# Nanobody substitutions at the surface of a bacterial CheW-like protein

The nanobody covered a largely hydrophobic surface on a bacterial CheW-like protein, made up of a proline-containing loop, the neighboring strands and the C-terminal tail. All structures and outcomes here were computed, so the binding labels are predictions with no affinity measurements behind them.

Target sequence: MAEQCQMHENLSEILQTVKQQDQQEQIIEIEEKFIQLVIILLAEHYYAFYGSAIKEIVTVPEIAYVPGMPDYILGVIYIRGDIESVLDLRRILKLPQNVMTKRSRIIIGEAAELRSGLLVDSVEDVLEIPEDQISASSAILDEDRAGYIRGESSYKGKELIILDIEKIFEKLFGH

Starting nanobody: EVQLVESGGGLVQAGGSLRLSCVASGIPLSGRLNAWYRQPPGNERDWVATILGGQIIYADSVKGRFTVSRDNAKNTLYLQMNSLEPEDTATYYCWDHNSKIWGQGTLVTVSS

Co-folded model of the target and the binder:
Amino acid sequence: MAEQCQMHENLSEILQTVKQQDQQEQIIEIEEKFIQLVIILLAEHYYAFYGSAIKEIVTVPEIAYVPGMPDYILGVIYIRGDIESVLDLRRILKLPQNVMTKRSRIIIGEAAELRSGLLVDSVEDVLEIPEDQISASSAILDEDRAGYIRGESSYKGKELIILDIEKIFEKLFGH
Amino acid sequence: EVQLVESGGGLVQAGGSLRLSCVASGIPLSGRLNAWYRQPPGNERDWVATILGGQIIYADSVKGRFTVSRDNAKNTLYLQMNSLEPEDTATYYCWDHNSKIWGQGTLVTVSS
């Protein structure tokens, strides 16, 4: 069984029929797809975002309170003249509350023209893994978090839950 | 001097629509956090919606019925209210976070 996808490139591609053997075997190249992950901590557990959804990671400046907004919005911050909301991921995921520390970070995410900051306990690593190391999340897990999960993997021998920034923003900001 | 002036309130039957306006003077609204709040008779002021960086966040009670927009050329914030219910009866206030200025409010009364 041969996958004949793209054997038709510049040099060794083609295909085009070495007359001596119309049925020559081709080397099938399988492009290994890598996904960049930003590894974070929330309530002592590892989570990740796709790096493609992250615009930047900043230290936590003074967060300005905005009266009456939902409790999952901590307030707003200013970054180089732009104002950004700051989301409380622990509250959104219904995790135990905690106080900010010097290790806390705000990840500025952007997806489908929606943008906001996400407060995390710390940023632990930025790495790339093969896409096939990301599996679908278990359907019997926490219903409160299932709608925000893109997949699961492993980090340092522990469970790594990969969150979907687009789903988070769509739920909170979308119509 | 900085002012926010709301208008467009009035009496409307349930199921009806109203469009509120908030005209700002002394500050530009563009690029700022602006919000609509409302205070039902005898109750605390409740958050309705916020516009921030081109994004709009709505309270669950108004999502799908109310729409916020901002016209930077007219320096005006709008609240389009559709499918109004008696529970929407309140004085509606415009807010600018940067200046910490409230408008004086415009009364909306929704009759059943």

Numbering runs sequentially along each chain and follows no antibody scheme. Each design was made from, and compared with, the best sequence at that point, called the parent sequence.

## 1. L33→Y and H97→Y

Binder L33, in CDR1, lay against target V66 and I83, while H97, in CDR3, rested on target V76. Changing both to tyrosine was predicted to destabilize the complex greatly, and the parent sequence was kept. No reliable binding geometry emerged. The larger rings may have crowded this hydrophobic patch, though their effects could not be separated.

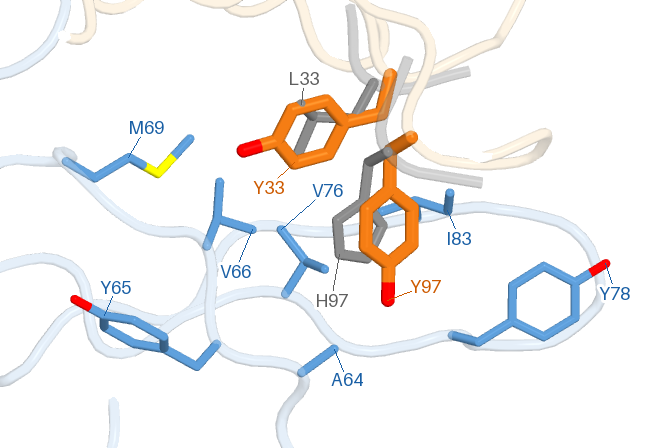
L33→Y and H97→Y near target V66, V76, Y78 and I83, with old side chains in gray, new ones in orange and target residues in blue. These views use one predicted model apiece and draw its polar contacts as dashes; the text counts only contacts that most of the models share.

## 2. L33→F and Y58→V

Phenylalanine replaced the leucine touching target V66 and I83, and valine replaced CDR2 residue Y58, which lay against target H175. The result was a poorer predicted binder and was dropped. Its placement was uncertain, so either extra bulk at 33 or the missing ring at 58 could have been responsible.

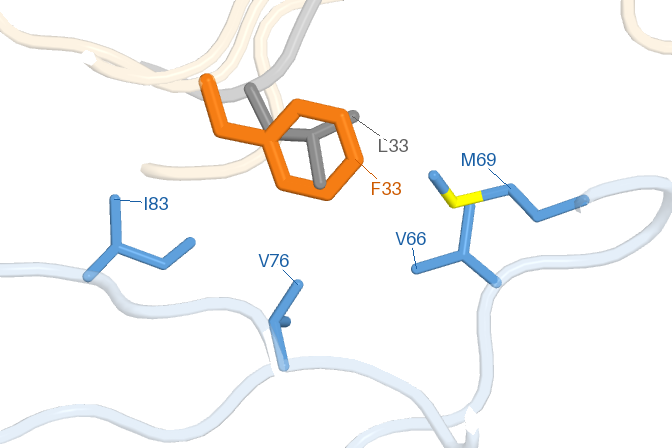
L33→F beside target V66, M69, V76 and I83.

## 3. L33→S and I56→M

Binder L33 gave up its place against target V66 and I83 to serine, and I56, a CDR2 residue that only grazed target F173, became methionine. The calculation strongly disfavored the pair, leaving the parent sequence in place. Docking was again unreliable. A small polar side chain would plausibly cover the hydrophobic patch poorly, but methionine may also have contributed.

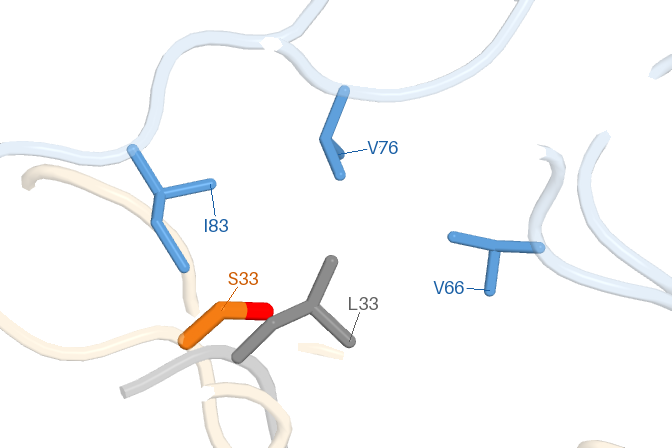
L33→S with target V66, V76 and I83.

## 4. L33→T

Threonine alone replaced the leucine contacting target V66 and I83. The modelled interaction became much weaker, and the substitution was discarded. Although there was no dependable structure to inspect, this design isolated position 33. Threonine is shorter and carries a hydroxyl, suggesting that leucine's nonpolar reach mattered.

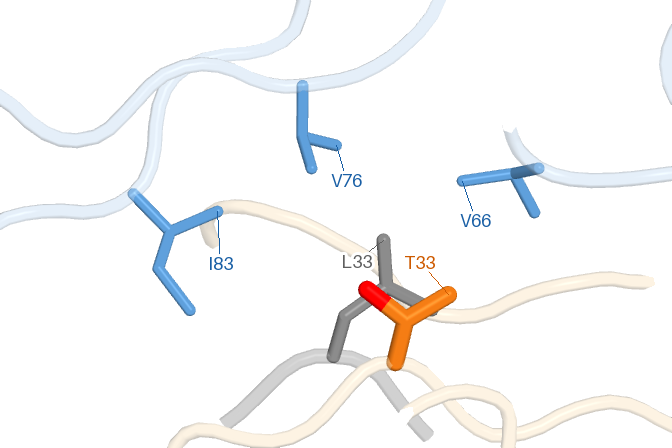
L33→T facing target V66, V76 and I83.

## 5. I56→L and I57→Q

In CDR2, I56 brushed target F173, while I57 sat against both I73 and F173 of the target. Leucine and glutamine at these positions were predicted to destabilize the complex and were not retained. The binding mode was unresolved. A polar amide between hydrophobic target residues was a plausible cause, although it was not tested alone.

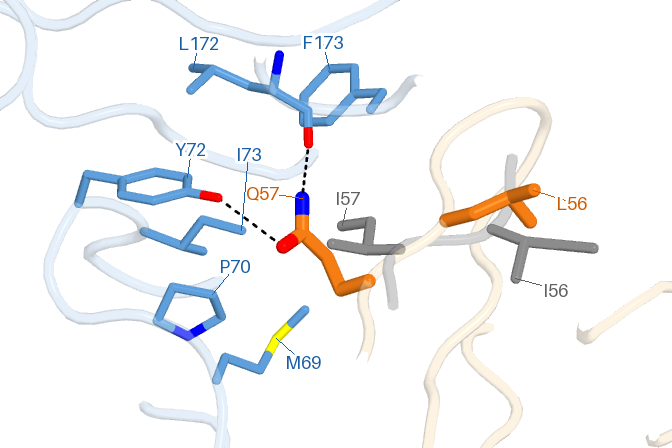
I56→L and I57→Q near target M69, I73, L172 and F173.

## 6. I57→L

The isoleucine contacting target I73 and F173 was exchanged for its isomer, leucine. Predicted binding was essentially unchanged, so the parent sequence stood. L57 touched the same target residues, suggesting that this site accepted an aliphatic side chain of this size with either branching pattern.

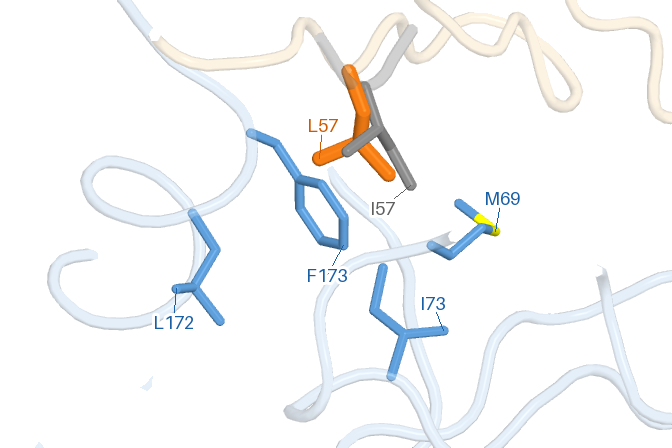
I57→L among target M69, I73, L172 and F173.

## 7. G31→F and Y58→T

CDR1 residue G31, in marginal contact with target I83, became phenylalanine, and Y58, against target H175, became threonine. This was a much poorer predicted binder and was set aside. No trustworthy arrangement was found. Replacing glycine may have crowded or strained the loop, and, as in design 2, the ring beside target H175 was gone.

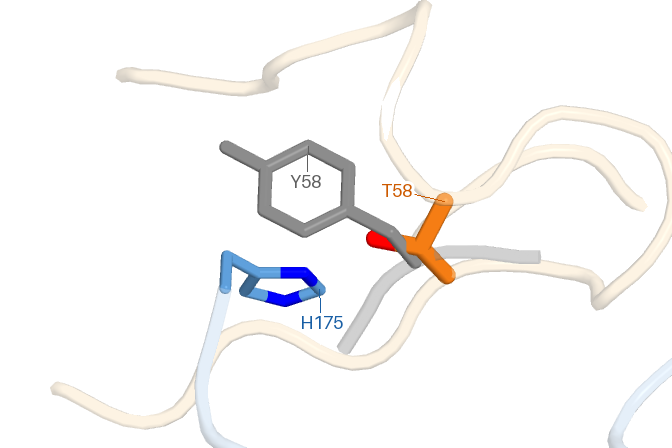
Y58→T next to target H175.

## 8. L52→I

CDR2 residue L52 lay along the target strand at I83, E84 and S85. Isoleucine here was predicted to stabilize the complex, and this design became the parent sequence. I52 retained only the contact with target I83, so the contacts did not explain the gain. Its β-branched side chain may have suited the local backbone better.

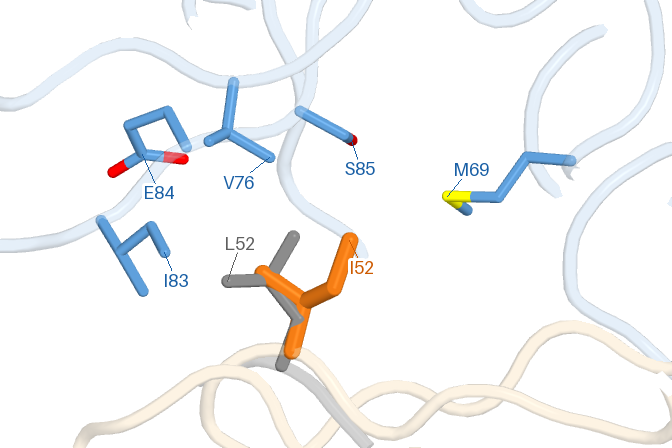
L52→I alongside target I83, E84 and S85.

## 9. I57→F and N98→S

Phenylalanine replaced I57, the neighbor of target I73 and F173, and serine replaced CDR3 residue N98, which hydrogen-bonded to target Y78. The modelled interaction weakened, and neither substitution was kept. F57 added contacts with target M69 and S85, and binder L33 and I52 reached target V76, but S98 only skimmed target Y78. The broader contact did not account for the loss, which might have reflected an awkward fit of the ring.

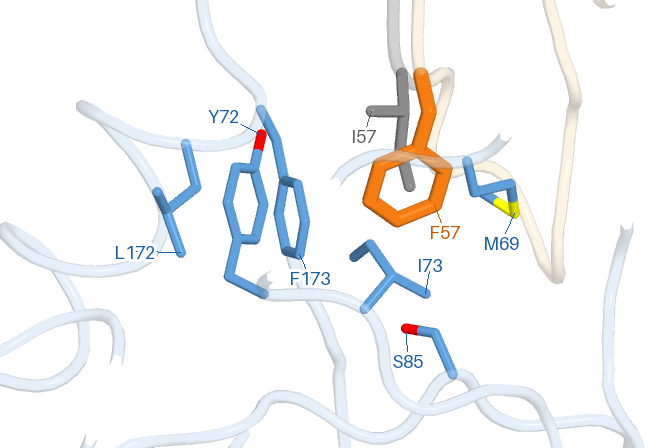
I57→F surrounded by target M69, I73, S85 and F173.

## 10. W95→V

CDR3 residue W95 rested on target P67 and was shortened to valine. The calculation disfavored this substitution, so tryptophan stayed. V95 made no consistent target contact, although binder L33 and I52 gained target V76, and I52 also reached M69. Proline stacks well against aromatic rings, and valine was probably too short to replace that interaction.

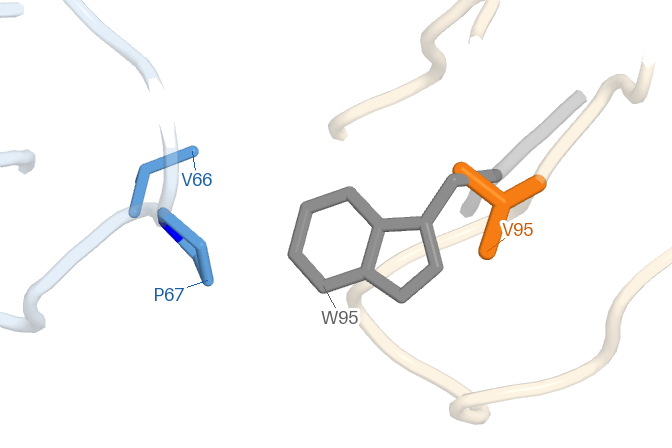
W95→V opposite target V66 and P67.

## 11. T50→V and N98→W

CDR2 residue T50, against target M69, became valine, while N98, hydrogen-bonded to target Y78, became tryptophan. The calculation showed no clear preference, and the parent sequence was retained. V50, similar in shape to threonine, kept the M69 contact. W98 merely brushed target Y78, and binder L33 and I52 picked up target V76. The hydrogen bond from 98 appeared dispensable, unless other changes offset its loss.

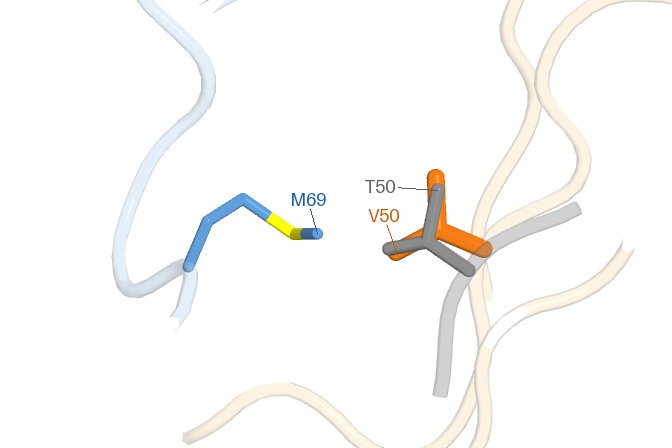
T50→V beside target M69.

## 12. L33→F

Phenylalanine was now the only substitution, replacing the leucine against target V66 and I83. It was predicted to destabilize the complex severely and was rejected. The nanobody could not be placed with confidence. Since a larger hydrophobic residue fared badly, as the smaller threonine had, the site probably depended on leucine's size and shape.

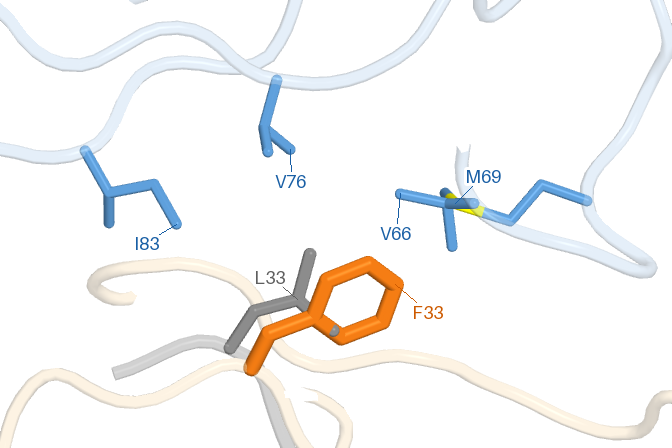
L33→F near target V66, M69, V76 and I83.

## 13. G53→N and N98→R

CDR2 residue G53, which hardly reached target I83, became asparagine, and N98, the partner of target Y78, became arginine. The modelled interaction grew much stronger, making this the new parent sequence.

N53 hydrogen-bonded to target E84 and the backbone of I83, whereas R98 only grazed target Y78. Binder I52 regained target E84, H97 bonded to the backbone of target Y65, and L33 lost target I83. An amide pairing with the strand's polar groups was the likeliest explanation, but neither substitution was isolated.

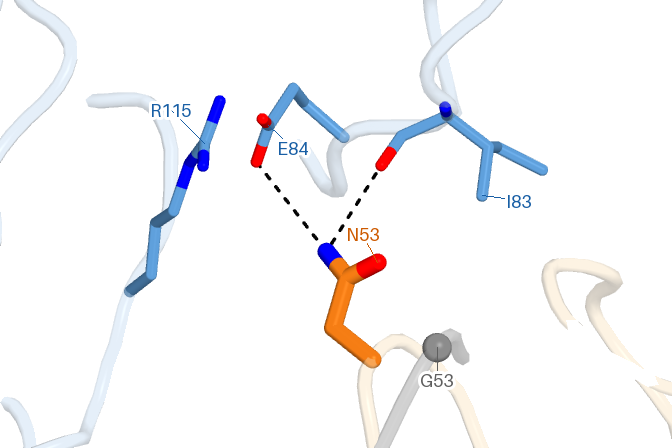
G53→N with target I83, E84 and R115.

## 14. I57→F and R98→S

Binder I57, now contacting target M69, I73 and F173, became phenylalanine, and R98, at the fringe of target Y78, became serine. The pair gave a far poorer predicted binder and was not carried forward. F57 added target S85 and S98 hydrogen-bonded to target Y78, but binder I52 lost target E84 and W95 lost target V66. The ring may have shifted the interface, or arginine may have contributed more than its contacts suggested.

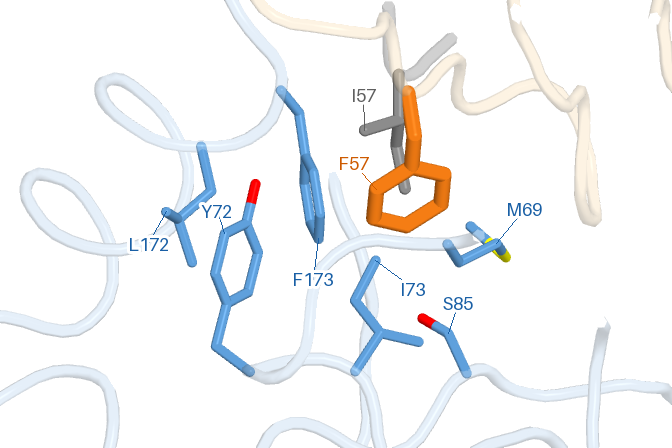
I57→F amid target M69, I73, S85 and F173.

## 15. T50→M and W95→V

Methionine replaced T50, against target M69, and valine replaced W95, which covered target V66 and P67. The calculation strongly disfavored the combination, and the parent sequence remained. No credible docked structure resulted. Design 10 had already shown a predicted cost for V95, and the longer side chain at 50 may have added crowding.

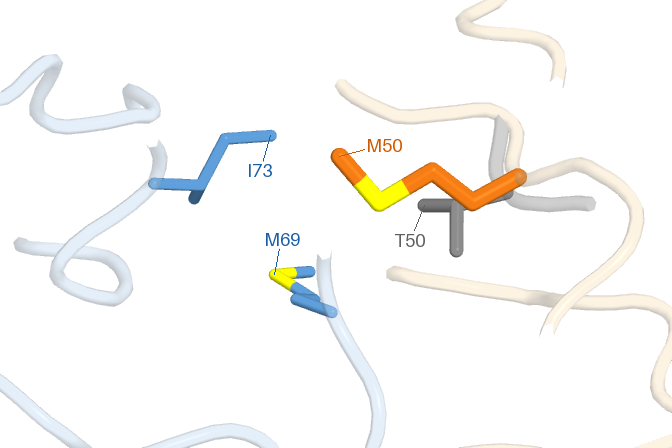
T50→M close to target M69 and I73.

## 16. L33→V and I52→L

Binder L33, touching target V66, became valine, while I52, spanning target I83, E84 and S85, reverted to leucine. The modelled interaction was much weaker, and both were dropped. V33 contacted target I83 instead of V66, and L52 held only target S85. Both may have contributed, given the earlier predicted preferences for leucine at 33 and isoleucine at 52.

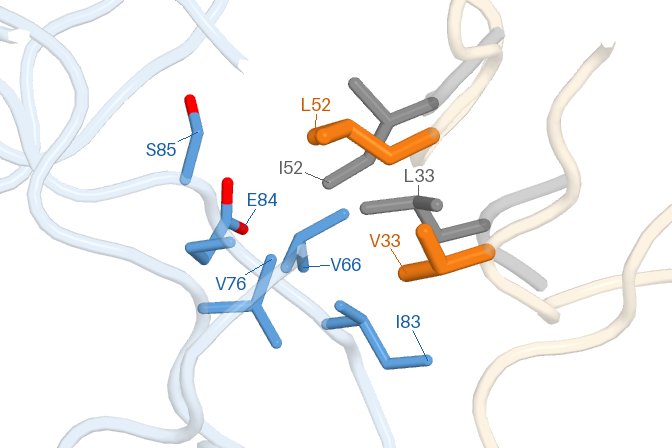
L33→V and I52→L with target V66, I83, E84 and S85.

## 17. Q55→N and I56→T

CDR2 residue Q55 lay against target L114, R115 and F173 and hydrogen-bonded to the R115 backbone, while I56 lightly touched target F173. Asparagine and threonine here were predicted to stabilize the complex, and both were carried forward.

N55 kept the hydrogen bond and the L114 and F173 contacts but no longer lay against R115. T56 skimmed target L172, F173 and G174, while binder I57 gained target P70 and Y58 again met target H175. The shorter side chains may have let CDR2 settle closer, though their separate effects were unknown.

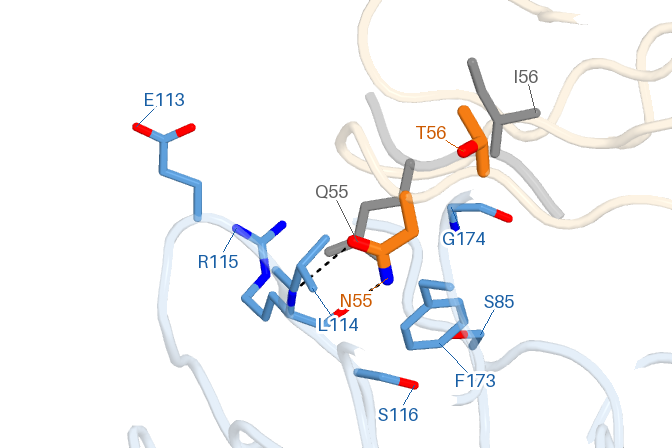
Q55→N and I56→T near target L114, R115, F173 and G174.

## The resulting nanobody

Design 17 was the best overall, a far better predicted binder than the starting nanobody, with a confidently modelled interface. It carried L52→I, G53→N, Q55→N, I56→T and N98→R.

Final sequence: EVQLVESGGGLVQAGGSLRLSCVASGIPLSGRLNAWYRQPPGNERDWVATIINGNTIYADSVKGRFTVSRDNAKNTLYLQMNSLEPEDTATYYCWDHRSKIWGQGTLVTVSS

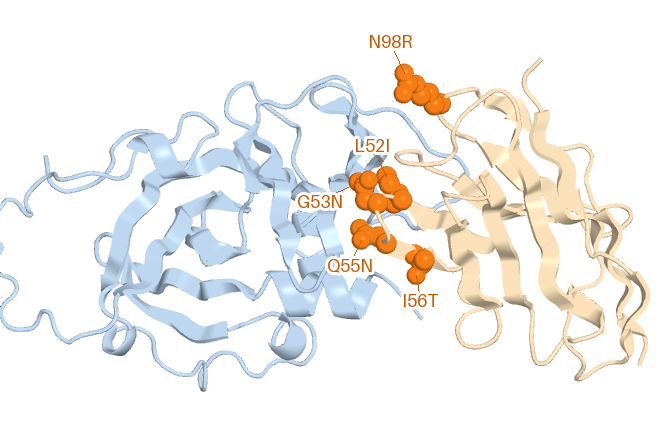
The final complex, with the target in pale blue, the binder in pale orange and side chains that differ from the start as orange spheres.

## What the predictions favored against this target

The predictions favored closely fitted hydrophobic contacts along the target loop from V66 to P70. Binder L33 met V66, the W95 ring covered V66 and P67, and position 50 accepted threonine or valine against M69. Framework residues Y37, bonded to the P67 backbone, and W47, against G68 to P70, were never varied. Near target I73 and F173, isoleucine or leucine suited binder position 57.

Along the target strands, the best design combined isoleucine at 52 with short amides. Binder N53 hydrogen-bonded to target E84, R115 and the I83 backbone, and N55 to the R115 backbone, though each arrived with a second substitution. At the edges, binder H97 bonded to target Y78 and the Y65 backbone, and Y58 lay against target H175. Binder T56 and R98 made only light contact.

The clearest things to avoid were replacing L33 with a smaller or aromatic residue and shrinking W95. Glutamine or phenylalanine at 57, phenylalanine at 31, methionine at 50 and loss of the ring at 58 were also disfavored, but only in paired substitutions. Additional contacts alone did not reliably improve predicted binding.